# Reading a Basic, Methionine-Studded Surface: A Designed Minibinder Against an IS110 Family Transposase

## The target site and the starting design

A methionine sits at the heart of this site, its flexible, greasy side chain touched by three different binder residues. Around it lies a surface rich in arginine and lysine. The protein is an IS110 family transposase from Archaea, and the chain shown may be one domain of it. All the structures and outcomes described here are computed, not measured.

Target sequence: MYIPSKDVLRLRDIARHRARLVRIRTSLKCRIKSYLQRDGVRYKMGWNKKSLDYLKGLDPKIANFVRILEAIDDEIKQVTREINLVAGNMRLANLLRTIPGIGSFSSLMILGEVGDVKRFKNPKSLVSYAGLCPGVHQSGDRTRSVVNRACNKWLKWVISECSGKASMLDGRYMKHYHRVKDRKGFKVARRSVARKMLIDIWHVRLCKNSFSFHPFTS

Starting binder, a 70-residue minibinder: DEDEIFEYLIELYKTNEEFREVILEALERNGIPTTPEFIEAFIEFFVAAMPDHDFSAEEIIELIEALFEN

In silico complex, binder last:
Amino acid sequence: MYIPSKDVLRLRDIARHRARLVRIRTSLKCRIKSYLQRDGVRYKMGWNKKSLDYLKGLDPKIANFVRILEAIDDEIKQVTREINLVAGNMRLANLLRTIPGIGSFSSLMILGEVGDVKRFKNPKSLVSYAGLCPGVHQSGDRTRSVVNRACNKWLKWVISECSGKASMLDGRYMKHYHRVKDRKGFKVARRSVARKMLIDIWHVRLCKNSFSFHPFTS
Amino acid sequence: DEDEIFEYLIELYKTNEEFREVILEALERNGIPTTPEFIEAFIEFFVAAMPDHDFSAEEIIELIEALFEN
Repeated sequence: MYIPSKDVLRLRDIARHRARLVRIRTSLKCRIKSYLQRDGVRYKMGWNKKSLDYLKGLDPKIANFVRILEAIDDEIKQVTREINLVAGNMRLANLLRTIPGIGSFSSLMILGEVGDVKRFKNPKSLVSYAGLCPGVHQSGDRTRSVVNRACNKWLKWVISECSGKASMLDGRYMKHYHRVKDRKGFKVARRSVARKMLIDIWHVRLCKNSFSFHPFTS
Repeated sequence: DEDEIFEYLIELYKTNEEFREVILEALERNGIPTTPEFIEAFIEFFVAAMPDHDFSAEEIIELIEALFEN
């Protein structure tokens, strides 16, 4: 049984908090747009101060949504500044950020969700923990499926997003994606490039002193 | 189910200028080429981020903007 350290739990909490706030902000923006749509208005303005001041003048309910949106946005900005400071001063986060598609936020989330990488016997164990193992699909049998589907959904989510960016920004991930897509389709290719990135992370973390590079250079 | 979402998003890209412009601007801001190959790849990845079919074009646009904030 693995028990995360206080430091790992703190990284996990701050990263999850930012992720949840961003989701709430998106929901509020969608709600404002939907409310305007009822009056036949397609909202095409951005979300800058001038646009928000305009929205506040339209309707008391919209003004309430905008005030909540502003409060959430301020909290996101504050948490993001903290994340950038912590990641910038953390050698392991700086190592992860050398992987294309991984930035300050995702580096801290990965560190928090993975914890001590040595708890994983091999890279396949970490891939299984993220729910990215190939080929397992349970149809109709929920009892076995529950055991096989126990995974870290936050880790699955953040790796899926990072590997997607990597597949569009980095030639190594891009070639891997298209090679698998050509043979097996894009759904299989997405999982395959996510697995590749997680394996690269495992090697960087395990060999933090020596993944083809000096581990103390950041 | 993801196949249905994918076809919906491809059709939306073809028929909705605002949706198309949001994708192109997001790719450009992030240094990603805006050729058809990369647009298709973006949609292929974005399908997994869609919770269901009920999202309007306006809601999908906000999901795209949030995606690149991380």

The methionine is the target's Met168. In the starting model, the binder's Ile32, Phe38 and Phe42 pack against it. Binder helices 1 and 3 also reach the target's Phe186, Lys181 and Arg190, while helix 4 lays glutamates 59, 62 and 69 along a strip containing Arg18, Arg25, Lys29, Cys30 and Lys33.

## Helix 3 at Met168, and the end of helix 4

The first step combines two mutations, aspartate 3 to glutamate on helix 1 and alanine 41 to isoleucine on helix 3. Here's the takeaway for the pair: predicted binding improves, and both are carried forward. Ala41 only grazes Met168, whereas Ile41 packs on Met168, Tyr177 and His178. Its larger hydrophobic surface probably suits this patch. Glu3, meanwhile, gives up Asp3's salt bridge with Lys187 and just brushes Phe186.

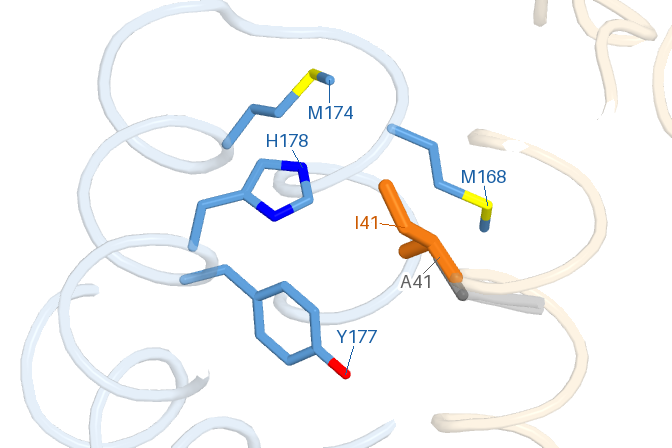
Alanine 41 to isoleucine, with the old side chain in gray, the new one in orange and target residues Met168, Met174, Tyr177 and His178 in blue. These views use one predicted model apiece and draw its polar contacts as dashes; a bond that most other predictions lack is treated as absent in the text.

The next step changes three helix 4 residues: glutamate 62 to glutamine, leucine 67 to tyrosine and glutamate 69 to arginine. In this variant, predicted recognition of the target is far poorer, and the best design so far stands. Glu62 had a salt bridge with Lys33 and contacts with Lys29, Cys30 and Trp47; Gln62 keeps only packing on Trp47. Arg69 loses Glu69's links to Arg18 and Arg25. Tyr67 packs on Lys165 and Met168, but the whole pose shifts. Removing negative charge from a basic strip is a likely cause, though the three mutations cannot be separated.

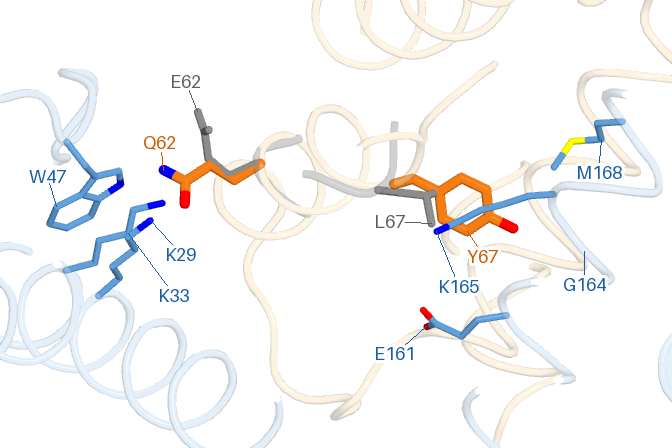
Glutamate 62 to glutamine and leucine 67 to tyrosine, with the old binder laid onto the new pose, near target residues Lys33, Trp47, Glu161 and Lys165.

Two phenylalanines change in the following step: phenylalanine 6 to isoleucine on helix 1 and phenylalanine 38 to threonine on helix 3. The model suggests that the pair leaves affinity for the target higher than before, so both mutations join the best design so far. Ile6 still packs on Phe186. Thr38 keeps Met168 but gives up Met174. Nearby, Glu2 gains Phe186, Leu27 gains Met168 and Phe45 gains Ser163; these gains may compensate, but the contacts do not settle the matter.

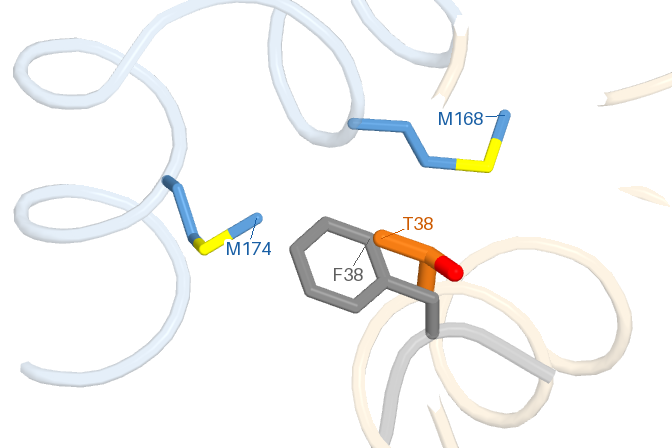
Phenylalanine 38 to threonine beside target residues Met168 and Met174.

## The chain end and the loop before helix 3

Now glutamate 3 becomes glutamine, and asparagine 70, the last residue, becomes valine. Here's the takeaway for this pair: predicted binding holds about steady, and neither mutation is kept. Gln3 still packs on Phe186. Val70 loses Asn70's hydrogen bond to Arg18 but packs on Phe105, Trp157, Glu161 and Cys162, and its backbone bonds to that of Ser106. The new hydrophobic packing may offset the lost polar contact.

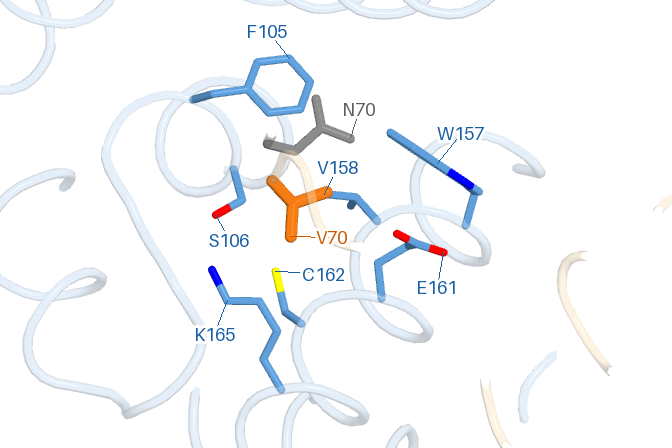
Asparagine 70 to valine among target residues Phe105, Ser106, Trp157 and Glu161.

In the loop before helix 3, isoleucine 32 becomes leucine; in the loop before helix 4, serine 56 becomes histidine. In this variant, predicted recognition of the target is poorer, and the best design so far is unchanged. Leu32 packs on Met168 and Leu169 just as Ile32 does. His56 loses a faint touch on Gln37, Leu27 leaves Met168, and Glu58 trades a backbone hydrogen bond to Lys33 for a salt bridge with it. These small changes do not clearly explain the result.

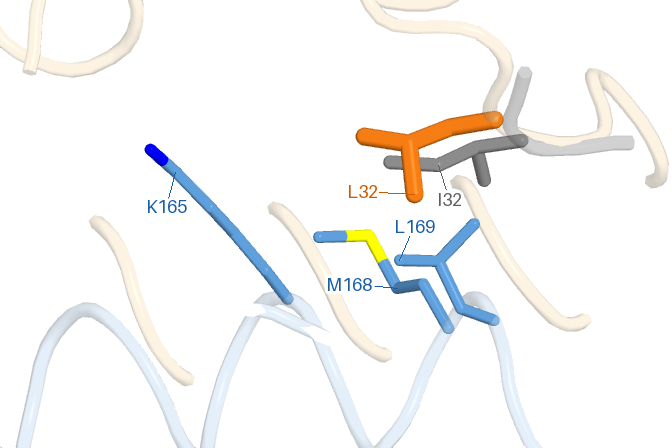
Isoleucine 32 to leucine beside target residues Lys165, Met168 and Leu169.

## The acidic face of helix 4, and its neighbors

Two helix 4 mutations come next, glutamate 59 to aspartate and phenylalanine 68 to methionine. The model suggests that they leave affinity for the target about where it was, and they are not adopted. Asp59 still packs on Cys30, and Met68, like Phe68, only grazes Lys165. Keeping the negative charge at 59 plausibly explains the tolerance.

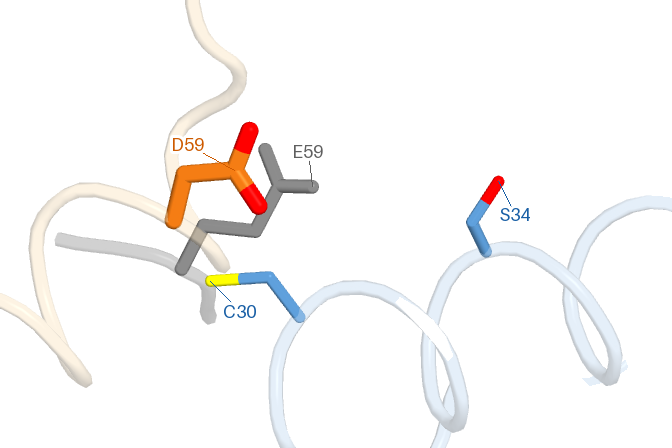
Glutamate 59 to aspartate beside target residues Cys30 and Ser34.

Proline 33 to threonine and glutamate 40 to aspartate, both at helix 3's start, now accompany phenylalanine 68 to methionine. Here's the takeaway for the trio: predicted binding again stays about level, and none is carried forward. Thr33 loses a light touch on Met168. Asp40 loses Glu40's salt bridge with Lys181, perhaps because its side chain is shorter. Met68 now packs on Lys165.

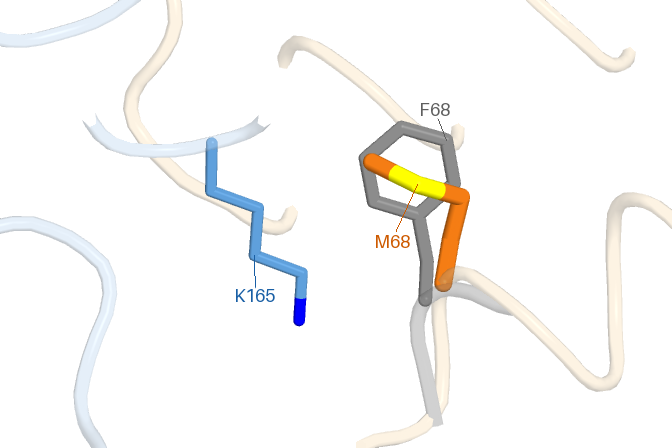
Phenylalanine 68 to methionine beside target residue Lys165.

Isoleucine 32 to threonine is then paired with glutamate 59 to arginine. In this double variant, predicted recognition of the target is far poorer, and both mutations are dropped. Thr32 still packs on Met168 and Leu169. Arg59 barely meets Cys30, while neighboring Glu62 loses its contact with Lys29 and its hydrogen bond to Trp47. Arg59 puts positive charge near Lys29 and Lys33, so repulsion is a reasonable suspicion, but Thr32 may contribute too.

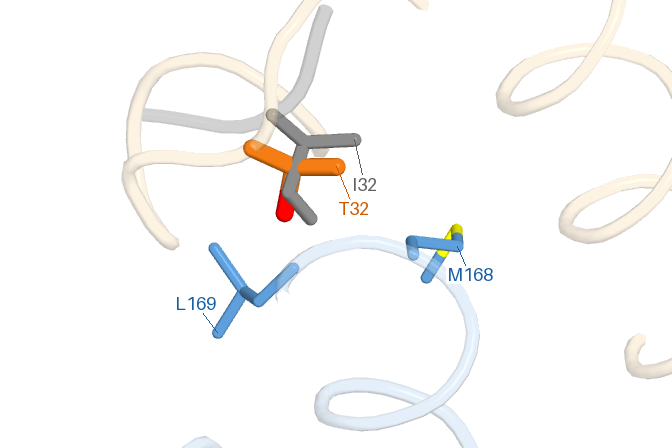
Isoleucine 32 to threonine beside target residues Met168 and Leu169.

## Phe45, helix 4's last turns and the paired helix ends

This step joins glutamate 3 to lysine, phenylalanine 45 to tyrosine on helix 3, and asparagine 70 to leucine. The model suggests that the trio leaves affinity for the target lower than before, so the best design so far stays in place. Tyr45 gains a hydrogen bond to Ser167 but loses packing on Ser163 and Val193. Leu70 exchanges the Arg18 hydrogen bond for packing on Trp157, Glu161 and Cys162. Lys3 still packs on Phe186, yet Glu2 loses both Phe186 and Lys187. Added positive charge near Lys187 may hurt, though no single mutation can be blamed.

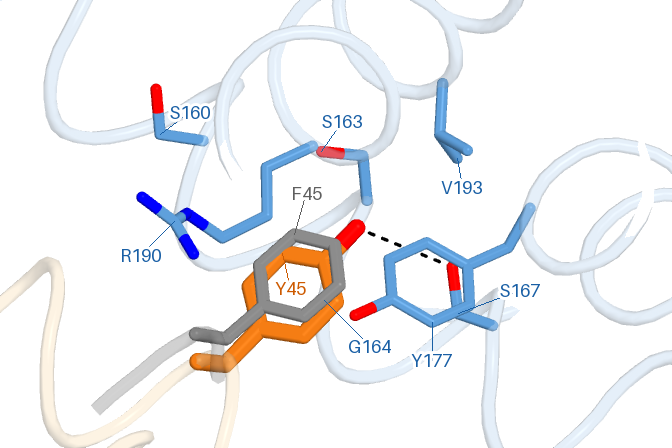
Phenylalanine 45 to tyrosine among target residues Ser163, Ser167, Tyr177, Arg190 and Val193.

On helix 4, alanine 66 becomes serine and glutamate 69 becomes tyrosine. Here's the takeaway for the pair: predicted binding deteriorates, and neither is kept. Ser66 only skims Val22 and Thr26, where Ala66 packed on Thr26. Tyr69 packs on Arg18 but loses the salt bridge with Arg25 and the backbone hydrogen bond to Arg18. An uncharged ring probably cannot replace a carboxylate between two arginines.

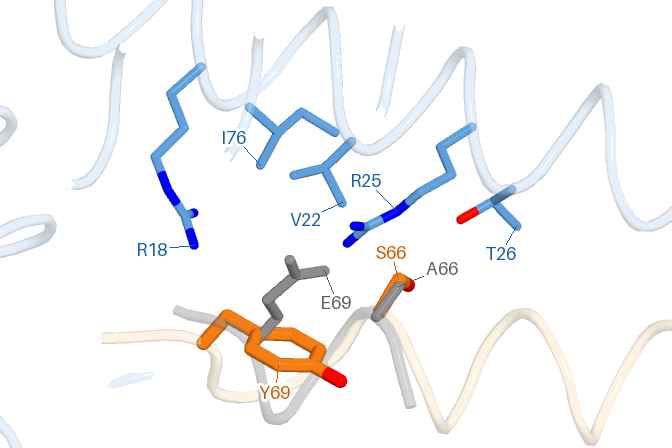
Glutamate 69 to tyrosine and alanine 66 to serine near target residues Arg18, Val22, Arg25 and Thr26.

Three mutations follow where helix 3 ends and helix 4 runs past it: alanine 48 to glycine, alanine 49 to leucine and leucine 67 to phenylalanine. In this variant, predicted recognition of the target is better, and all three enter the best design so far. Gly48 loses Ala48's packing on Arg190. Leu49, however, reaches Glu161, which Ala49 does not, and Phe67 packs on both Glu161 and Lys165, with a backbone hydrogen bond to Lys165. The added nonpolar surface may outweigh the loss at 48.

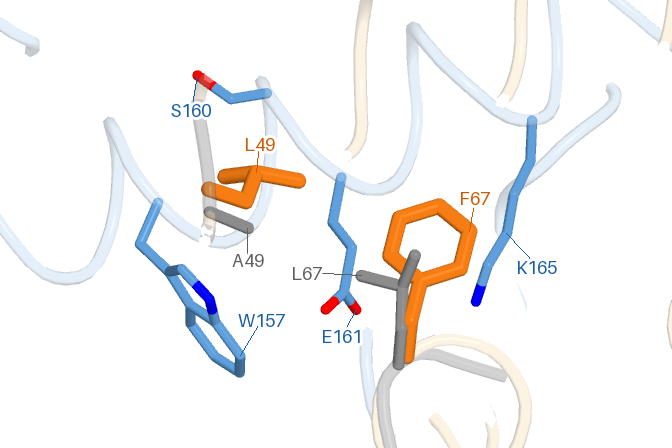
Leucine 67 to phenylalanine and alanine 49 to leucine near target residues Trp157, Ser160, Glu161 and Lys165.

Three glutamates are replaced next: glutamate 2 by lysine, glutamate 18 by leucine and glutamate 69 by tyrosine. The model suggests that this leaves affinity for the target lower than before, and none is adopted. Lys2 loses the salt bridge with Arg190 and the packing on Lys187; Leu18 loses Lys44. Tyr69 spreads over Arg18, Val22 and Arg25 but again forfeits the salt bridge. Less negative charge against a basic surface fits the decline, without identifying the costliest change.

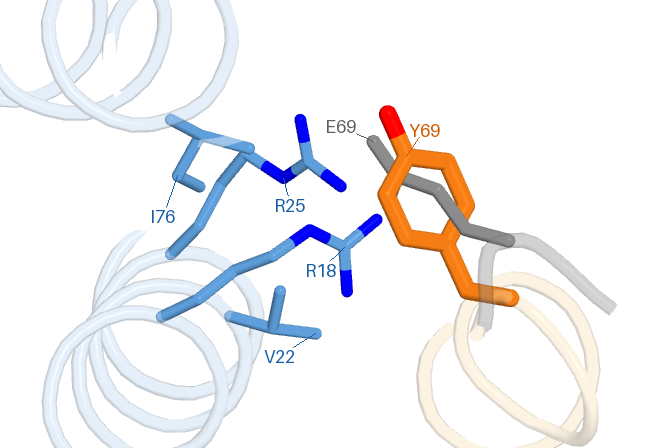
Glutamate 69 to tyrosine beside target residues Arg18, Val22 and Arg25.

## Helix 4 beside Cys30, and helix 3 beside Met174

Isoleucine 6 to valine on helix 1 meets leucine 63 to tyrosine on helix 4. Here's the takeaway for the two: predicted binding holds about steady, and the best design so far is retained. Val6 still packs on Phe186. Tyr63 packs on Thr26 and Cys30, where Leu63 only grazes Thr26, yet the extra contact brings no clear predicted benefit.

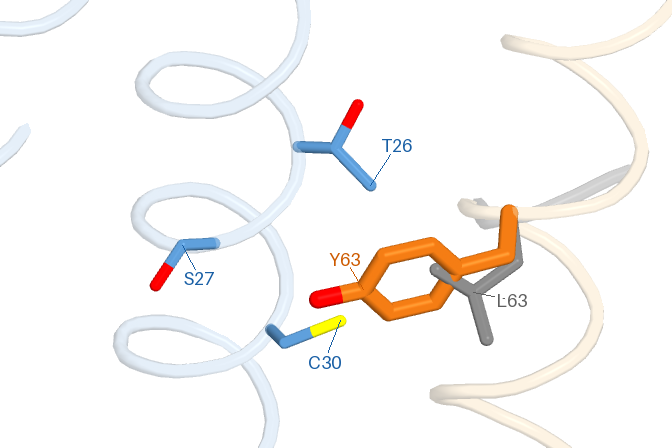
Leucine 63 to tyrosine beside target residues Thr26, Ser27 and Cys30.

Threonine 38 to tyrosine is combined with isoleucine 61 to serine and alanine 66 to leucine. In this variant, predicted recognition of the target is poorer, and the mutations are set aside. Tyr38 adds Met174 to its Met168 contact, and Leu66 packs on Val22 and Thr26. Ser61 still just skims Lys33. Ile41 and Phe45, however, lose packing on Ser167 and Ser163 respectively. Extra bulk may disturb its neighbors, but the contacts leave this open.

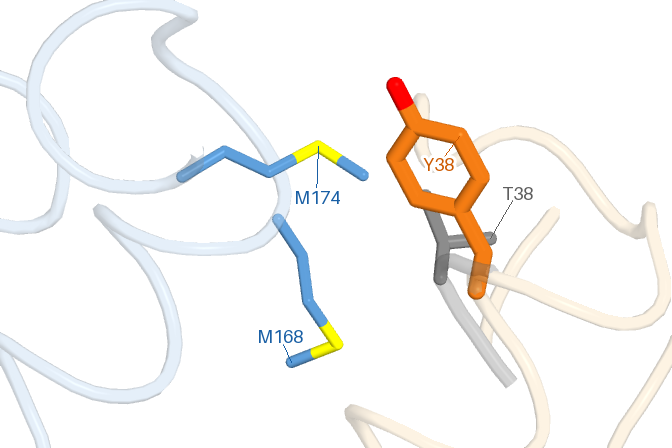
Threonine 38 to tyrosine beside target residues Met168 and Met174.

Tyrosine at 38 returns, now with isoleucine 41 to glutamine and phenylalanine 67 to arginine. The model suggests that the trio leaves affinity for the target lower than before, so nothing is carried forward. Gln41 hydrogen-bonds to Ser167 and His178 but loses packing on Met168's neighbor Met174. Arg67 forms a salt bridge with Glu161 but loses its contacts with Lys165. A polar side chain probably suits the greasy patch at 41 less well than isoleucine.

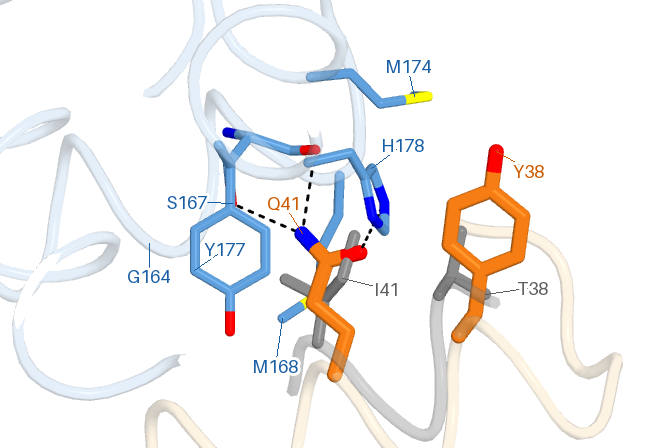
Isoleucine 41 to glutamine and threonine 38 to tyrosine among target residues Ser167, Met168, Met174, Tyr177 and His178.

Glutamate 40 to glutamine, glutamate 58 to aspartate and leucine 63 to phenylalanine are then tried together. Here's the takeaway for the set: predicted binding is about unchanged, and none is adopted. Gln40, being uncharged, loses the salt bridge with Lys181. Asp58 retains both the backbone hydrogen bond to Lys33 and the salt bridge with Arg42. Phe63 packs on Thr26 and Cys30.

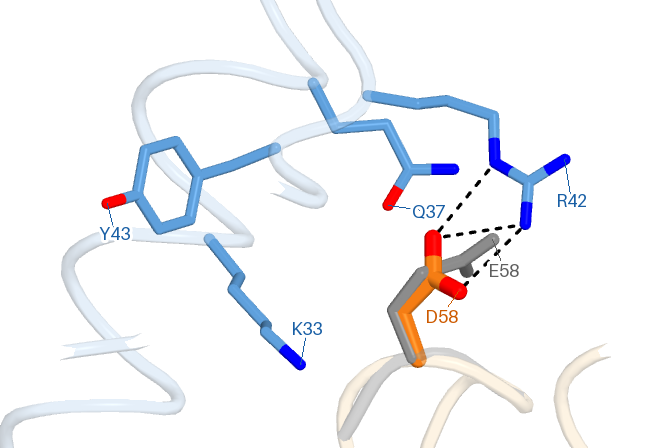
Glutamate 58 to aspartate near target residues Lys33, Gln37, Arg42 and Tyr43.

## The final design and what this target wants

The best design overall is the one carrying glutamate 3, isoleucine 6, threonine 38, isoleucine 41, glycine 48, leucine 49 and phenylalanine 67. It is predicted to bind far better than the starting design, and its interface is modelled with confidence.

Final binder: DEEEIIEYLIELYKTNEEFREVILEALERNGIPTTPETIEIFIEFFVGLMPDHDFSAEEIIELIEAFFEN

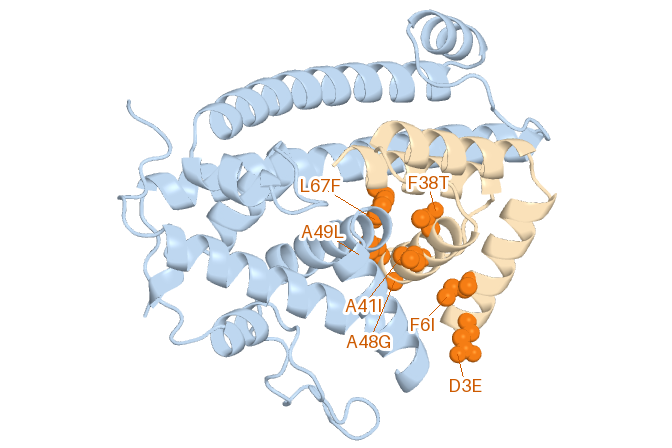
The whole final complex, with the target in pale blue, the binder in pale orange and the side chains that differ from the start as orange spheres.

The predictions favor a binder that matches two kinds of surface. Against the target's Met168, Tyr177 and His178, position 41 wants a hydrophobic side chain such as isoleucine. Isoleucine at 32 also looks worth keeping, since both variants that replace it fare worse. At 38, threonine appears in the better design and tyrosine in two poorer ones, despite added contact with Met174, so more contact is not always better.

Against the basic strip, the predictions favor glutamate at 62 and 69, and an acidic residue at 59; avoid arginine at 59 or 69. Near Glu161 and Lys165, phenylalanine at 67 looks suitable. Positions 40 and 63 seem more forgiving: each takes two different replacements with little predicted change. Most of these mutations were tested in company, so each lesson is a lead to test alone, not a settled rule.